Scientist: The target is ribosome maturation factor RimM from Bacteroidota: MENNFTTVGKIGKPHGTSGAFNFSLHFEMASDELPPAFYVNSAKDILPYFPMEVNFKNDTSGFMFFEGIETKEQSAALANASLMIKEADFDKYFIREEEENFDGFEVEDKVLGNLGKVIETTDNTVQTVLSILVNGKEVMFPLVDAFVIKVDYTNQKLFLNLPEGLIEAYTQHNEERDED

The starting minibinder is: SEEEELKARRELRMIKEWAFFLMRQFGVEDKELEEKVRAAKNSKEALQVYPEIMKKILEKIRREKQ

Predicted structure:
Amino acid sequence: MENNFTTVGKIGKPHGTSGAFNFSLHFEMASDELPPAFYVNSAKDILPYFPMEVNFKNDTSGFMFFEGIETKEQSAALANASLMIKEADFDKYFIREEEENFDGFEVEDKVLGNLGKVIETTDNTVQTVLSILVNGKEVMFPLVDAFVIKVDYTNQKLFLNLPEGLIEAYTQHNEERDED
Amino acid sequence: SEEEELKARRELRMIKEWAFFLMRQFGVEDKELEEKVRAAKNSKEALQVYPEIMKKILEKIRREKQ
Repeated sequence: MENNFTTVGKIGKPHGTSGAFNFSLHFEMASDELPPAFYVNSAKDILPYFPMEVNFKNDTSGFMFFEGIETKEQSAALANASLMIKEADFDKYFIREEEENFDGFEVEDKVLGNLGKVIETTDNTVQTVLSILVNGKEVMFPLVDAFVIKVDYTNQKLFLNLPEGLIEAYTQHNEERDED
Repeated sequence: SEEEELKARRELRMIKEWAFFLMRQFGVEDKELEEKVRAAKNSKEALQVYPEIMKKILEKIRREKQ
């Protein structure tokens, strides 16, 4: 449950003789700080390791030490292993490469034409949800590949094929859930 | 590849969850539609249920306007 892990990088070959190793990250960092712990899959277990000294060669690679890994033989034993973190910590330390903000993009539906602009983009671990305002009604939908015809980043326009009737349902429905 | 399979499973799950969300949001209770969505094995099958779902939703809205 709370121990779901996600891979963020890879351990490379030993660097020097004192336990450092080369590493690479799969994502840009959200800040200048790495996570306080990485998890590494050994033969039987996923075990925590604590970075001590980190030296970047570029934005996503370099070499580092783990606490307690002090010899070349010890670092070699970790070579080619995945660097993982808890999923709950991902957004604190890394930026999703495919994470996008579509706020302000024009939305063009295949059948209905222009529906207006995205007023909010909401991301979570696995999906993007867009909100658009049509005739004063908020219409929300997930941005799944099946709904997307084309994304024009230059003109900030989304060409979509939304389920027929979706917009009509939202714009003609009394907002019974929006009660107070 | 394994990555491609995971992506396809995530998309299928999102399409199913959105179908259930729409039915719940508009107060449509139809066990046959729910079963059709649940039984879908891929995104294409799940999306093929949507026309009937939207039809039921719009019919409910029209009845409430009368």

All structures and binding effects here are inferred by computation, not observed.

In the first trial, binder Leu58 touches target Glu168 and Ala169, Ile61 meets target Ala169, Gln172 and His173, and Lys65 grazes Gln172. Is complex formation favoured or disfavoured by Leu58 to Phe, Ile61 to Lys and Lys65 to Glu?

Colleague: Strongly disfavoured, in the prediction. Phe58 keeps the same neighbours, but Lys61 trades packing for a hydrogen bond to target Ala169's backbone, and the binder shifts. Lost nonpolar contact may contribute, though no mutation is isolated.

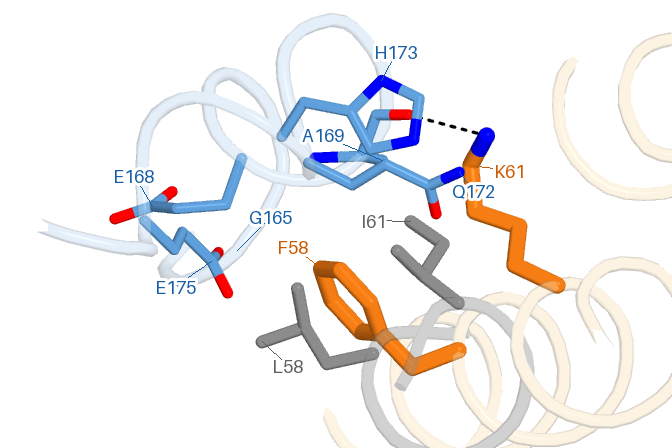
Leu58 to Phe and Ile61 to Lys, with old side chains gray, new ones orange, and target residues including Glu168, Ala169 and His173 blue. Dashes in these pictures mark polar contacts in a single prediction; the text counts only contacts that most of the models share.

Scientist: Binder Glu11 lies against target Val144 and Asp145 and hydrogen-bonds to the Asp145 and Ala146 backbone. Arg10 and Arg13 brush target Val126. Do Arg10 to Ile, Glu11 to Pro and Arg13 to His compromise binding relative to the baseline, our starting design?

Colleague: Yes, predicted binding suffers greatly. The binder docks differently, with Ile10 on target Phe147 and Pro163, and Pro11 and His13 disengaged. Proline cannot replace glutamate's hydrogen bonds and may distort the first helix.

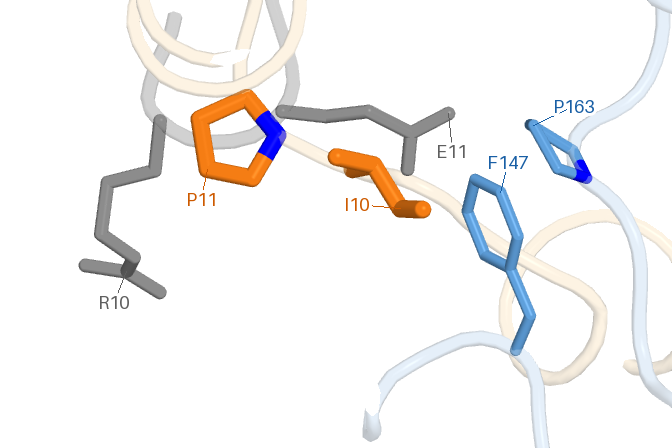
Glu11 to Pro and Arg10 to Ile, overlaid near target Phe147 and Pro163.

Scientist: Binder Lys7 grazes target Asp145, which Glu11 holds, while Leu58 rests on target Glu168 and Ala169. How do Lys7 to Arg, Glu11 to Ser and Leu58 to Lys change affinity?

Colleague: They are predicted to lower it sharply. Arg7 and Ser11 find no lasting partner, and the repositioned binder's Lys58 forms salt bridges with target Glu120 and Glu138. These apparently cannot replace the original contacts.

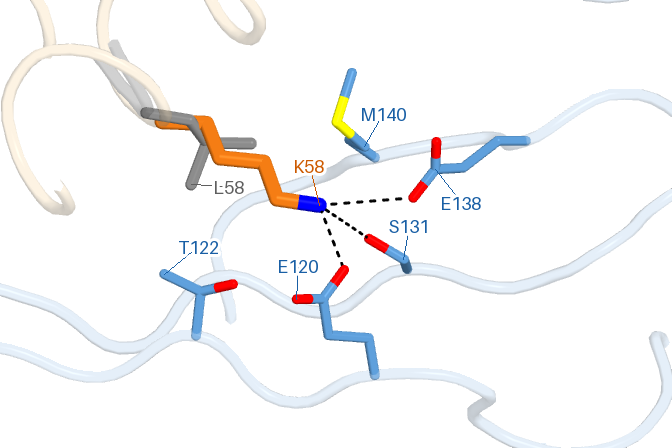
Leu58 to Lys, overlaid near target Glu120 and Glu138.

Scientist: Binder Met14 sits against target Gln127 and Val144. Relative to the baseline, would Met14 to Arg be expected to raise or lower binding?

Colleague: Lower it, most likely, and by a lot. The binder adopts another orientation, pairing Arg14 with target Glu164. A long, charged side chain probably fits the original site poorly.

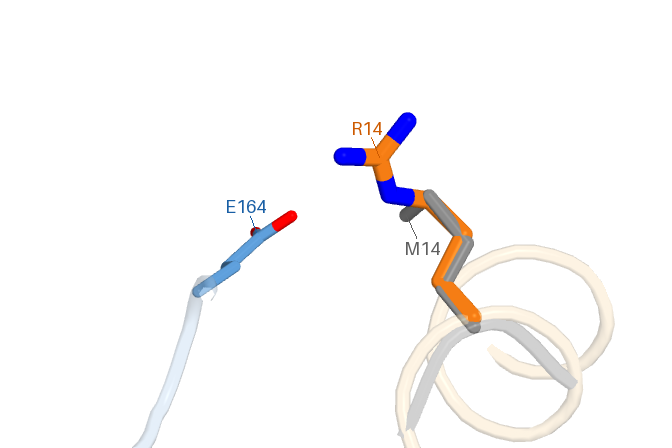
Met14 to Arg, overlaid near target Glu164.

Scientist: Binder Met14 again starts on target Gln127 and Val144, Lys7 skims target Asp145, and Glu2 has no regular partner. Do Glu2 to Ser, Lys7 to Arg and Met14 to Ala compromise recognition?

Colleague: No, predicted recognition improves, and this becomes the baseline. Ala14 still touches target Gln127, Ser2 and Arg7 make no lasting contact, and binder Lys65 now engages target Gln172. A smaller residue 14 may let the helix settle better, but the three mutations share the credit.

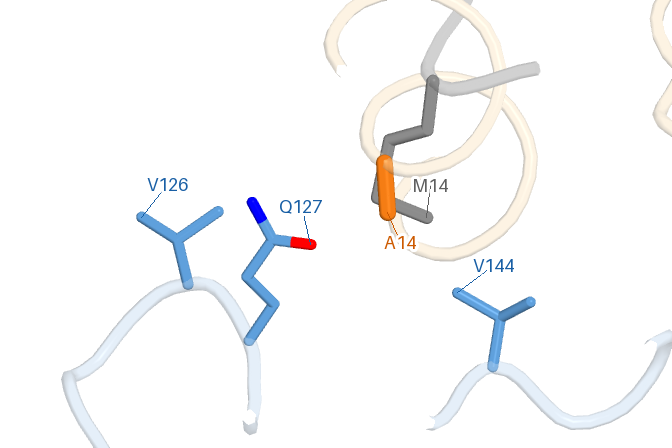
Met14 to Ala, with target Val126, Gln127 and Val144.

Scientist: Binder Glu3 has no consistent target contact. Is the Glu3 to Leu variant better, worse, or the same as the baseline for binding?

Colleague: About the same, as modelled, so Glu3 stays. The binder shifts, Leu3 meets target Ser31, Asp32 and Phe56, and Arg10 forms a salt bridge with target Asp59. These extra contacts bring no evident benefit.

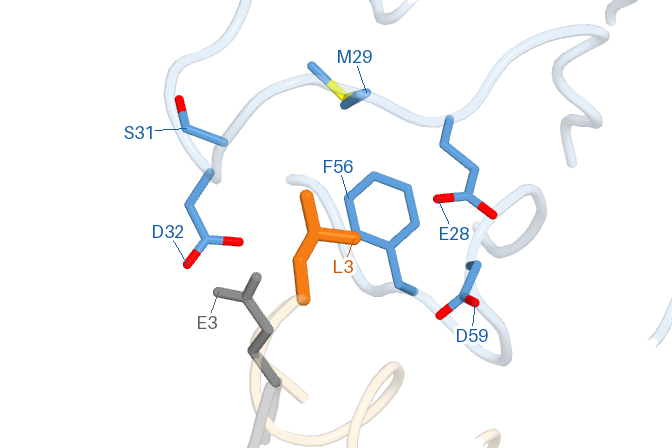
Glu3 to Leu, with target Ser31, Asp32 and Phe56.

Scientist: Binder Lys65 leans on target Gln172 and hydrogen-bonds to its backbone. Is complex formation favoured or disfavoured by Lys65 to Gln?

Colleague: Neither; predicted formation is essentially unaffected, and the baseline stands. Gln65 only brushes target Gln172, suggesting that this hydrogen bond near the binder's end is dispensable.

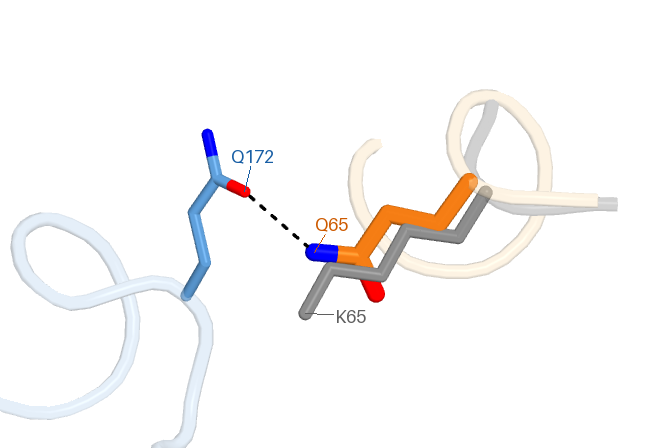
Lys65 to Gln, overlaid near target Gln172.

Scientist: Binder Leu47, in the third helix, touches target Ala146. Does Leu47 to Phe compromise binding relative to the baseline?

Colleague: Yes, it compromises predicted binding. Phe47 reaches target Phe147 and Pro163, plausible partners for a ring, so the contacts alone don't explain the loss. Its bulk or rigidity may fit less comfortably.

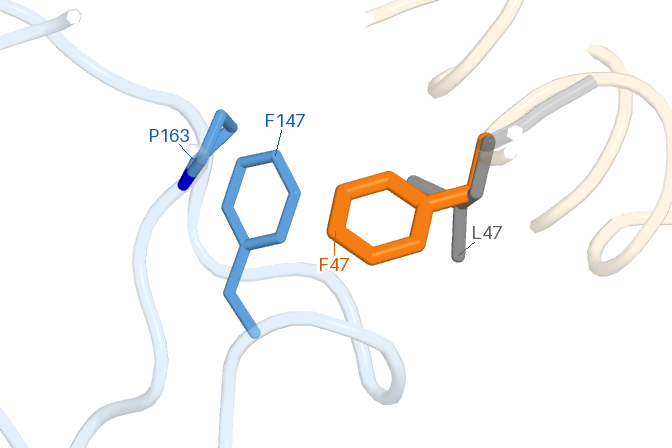
Leu47 to Phe, overlaid near target Phe147 and Pro163.

Scientist: Binder Trp18 covers target Met140, Phe141 and Pro142, Leu22 touches target Leu166, and Lys65 holds target Gln172. How do Trp18 to Thr, Leu22 to Trp and Lys65 to Tyr change affinity?

Colleague: Expected affinity falls steeply. In a rearranged complex, Thr18 meets target Pro163, Trp22 target Pro142 and Phe147, and Tyr65 target Asn124. Removing Trp18's broad ring from a hydrophobic patch is a plausible cause, though it isn't tested alone.

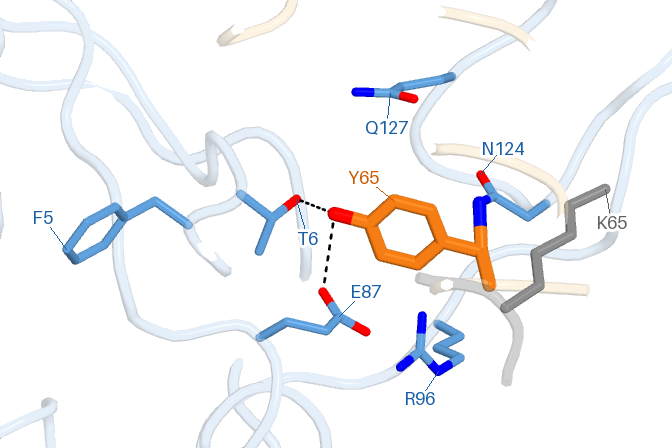
Lys65 to Tyr, overlaid near target Asn124 and Gln127.

Scientist: Binder Glu11 bonds to the target backbone at Asp145 and Ala146, Leu47 touches that same alanine, and Lys65 holds target Gln172. Would Glu11 to Val, Leu47 to Phe and Lys65 to Arg be expected to raise or lower binding?

Colleague: Lower it greatly, most likely. No reliable bound arrangement emerges, so there are no new contacts to interpret. Valine's inability to form side-chain hydrogen bonds may compound the cost of Phe47.

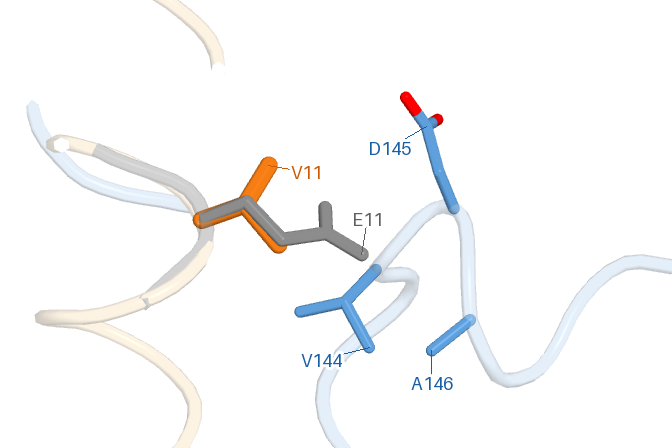
Glu11 to Val, placed on the earlier pose beside target Val144, Asp145 and Ala146.

Scientist: Binder Lys65 still bonds to target Gln172. Does Lys65 to Leu compromise recognition?

Colleague: No, computed recognition is about unchanged, and lysine stays. Leu65 hardly reaches target Gln172, while binder Trp18 adds contact with target Val129. As with glutamine, the charge at 65 seems unnecessary.

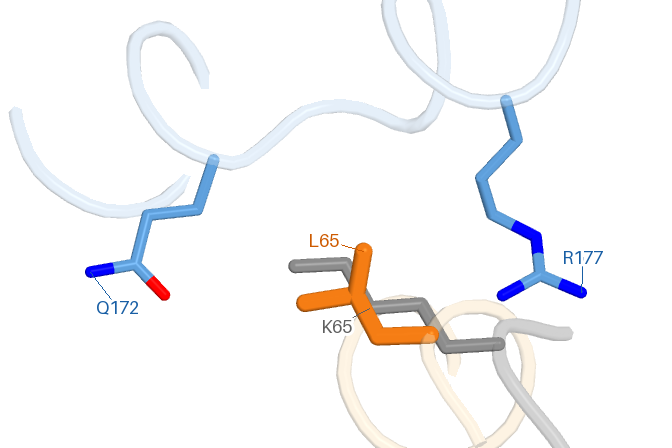
Lys65 to Leu, with target Gln172 and Arg177.

Scientist: Binder Leu47 and Tyr50 rest on target Ala146 and Pro163 respectively, while Lys60 has no regular partner. Is the variant with Leu47 to Ile, Tyr50 to Leu and Lys60 to Leu better, worse, or the same for binding?

Colleague: Worse, by prediction. Ile47 only grazes target Ala146, Leu50 meets target Phe147 and Pro163, and Leu60 stays unengaged. The binder shifts, rearranging Trp18's contacts and losing Glu11's hydrogen bond to target Ala146. Reshaping the third helix's surface may therefore disturb the first helix's fit.

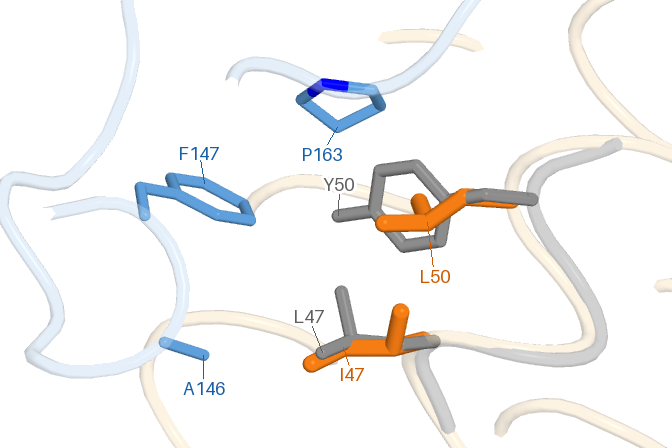
Tyr50 to Leu and Leu47 to Ile, overlaid near target Ala146, Phe147 and Pro163.

Scientist: Binder Arg10 has no stable contact, Glu11 holds the target's Asp145 and Ala146 backbone, and Leu58 lies on target Glu168 and Ala169. Is complex formation favoured or disfavoured by Arg10 to Met, Glu11 to Ser and Leu58 to Lys?

Colleague: Heavily disfavoured, as modelled. The binder relocates, with Met10 on target Phe147, Ser11 disengaged, and Lys58 against target Met140 and salt-bridged to Glu138. This echoes the earlier trial combining Ser11 and Lys58, without separating their effects.

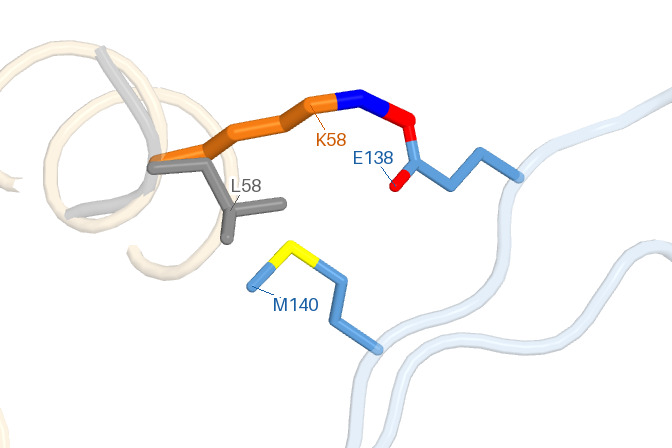
Leu58 to Lys, overlaid near target Glu138 and Met140.

Scientist: Binder Glu11's hydrogen bonds place it near target Asp145's like charge. Gln25 touches and hydrogen-bonds to target Tyr170, and Gln48 has no regular partner. Do Glu11 to Asp, Gln25 to Lys and Gln48 to Glu compromise binding?

Colleague: No, it's a predicted improvement, and all three join the baseline. Asp11 keeps target Val144 and the Asp145 backbone bond, though the like charges remain close. Lys25 lies on target Tyr170 without the hydrogen bond, and Glu48 stays unengaged. Binder Leu22 and Leu47 gain target Tyr170 and Phe147 respectively, while Met54 loses target Leu166. The repacking may help, but no single mutation can be credited.

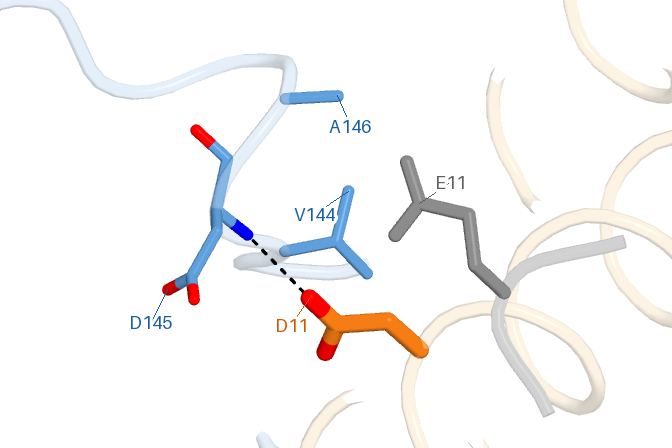
Glu11 to Asp, with target Val144, Asp145 and Ala146.

Scientist: Binder Pro51 sits in the third helix without a lasting target contact. How does Pro51 to Gln change affinity?

Colleague: It probably raises it, according to the prediction, and Gln51 is carried forward. It has no regular partner either, but neighbouring Tyr50 gains hydrogen bonds to the target backbone at Glu164 and Leu166. Binder Leu6 also reaches target Ala30, while Leu22 leaves target Leu166. Replacing proline restores a backbone NH, which may relax the helix and position Tyr50 better.

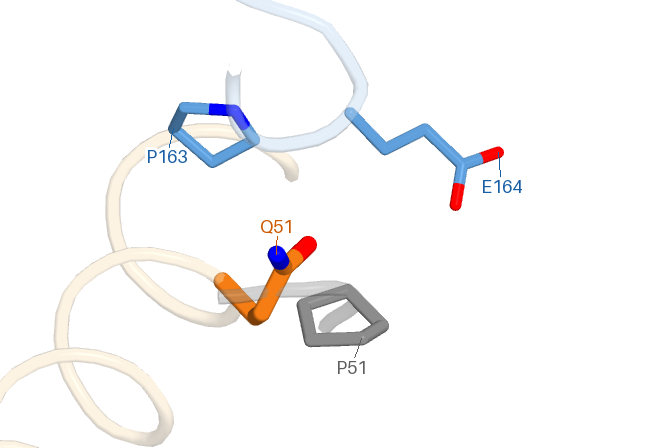
Pro51 to Gln, with target Pro163 and Glu164.

Scientist: Binder Arg10 skims target Glu28, Ile95 and Val126, Asp11 holds target Val144 and Asp145, and Glu17 hydrogen-bonds to target Gln127. Would Arg10 to His, Asp11 to Asn and Glu17 to Asp be expected to raise or lower binding?

Colleague: Neither; predicted binding is about unchanged, so the baseline stays. His10 rests on target Val126, and Asn11 keeps the backbone bond while adding one to target Asp145's side chain. The shorter Asp17 scarcely reaches target Gln127, and Leu6 loses target Ala30. Gains and losses may cancel.

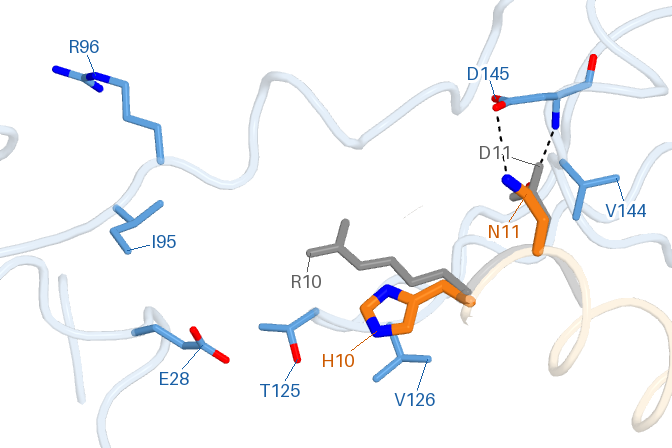
Asp11 to Asn and Arg10 to His, with target Val126, Val144 and Asp145.

Scientist: Which design is best overall?

Colleague: The one carrying Ser2, Arg7, Asp11, Ala14, Lys25, Glu48 and Gln51, predicted to bind far better than the start: SSEEELRARRDLRAIKEWAFFLMRKFGVEDKELEEKVRAAKNSKEALEVYQEIMKKILEKIRREKQ

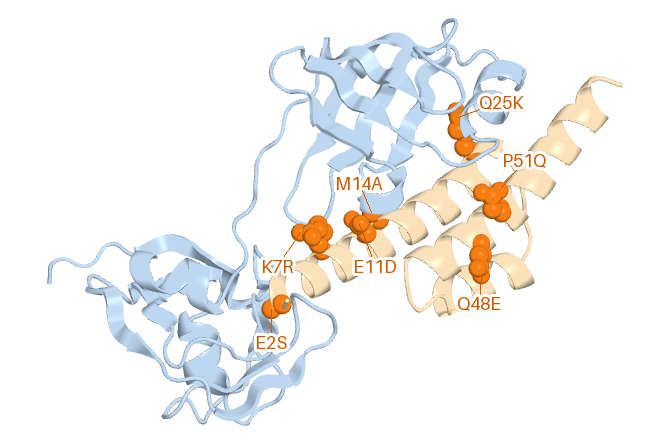
The final complex, with the target pale blue, the binder pale orange and mutated side chains as orange spheres.

Scientist: What does this target want from a binder?

Colleague: The predictions favour a hydrophobic face spanning two helices. On the first, Trp18 spreads over target Phe141, Pro142, Phe147, Pro163 and Leu166, while Leu22 and Phe26 meet target Tyr170. On the third, Leu47 meets target Phe147, Tyr50 combines packing with backbone hydrogen bonds, and Met54, Leu58 and Ile61 surround target Ala169. At the edges, binder Arg7, Lys25 and Arg62 pair with target Asp145, Glu175 and Glu168 respectively. Most of these roles aren't tested singly.

They also appear to favour a small residue at binder position 14, an acid or amide at 11 that reaches the target backbone, and glutamine over proline at 51, while 65 is tolerant. They argue against arginine at 14, phenylalanine at 47, and combinations that remove the rings at 18 or 50, lose the hydrogen bonding at 11, or put lysine at 58 or 61.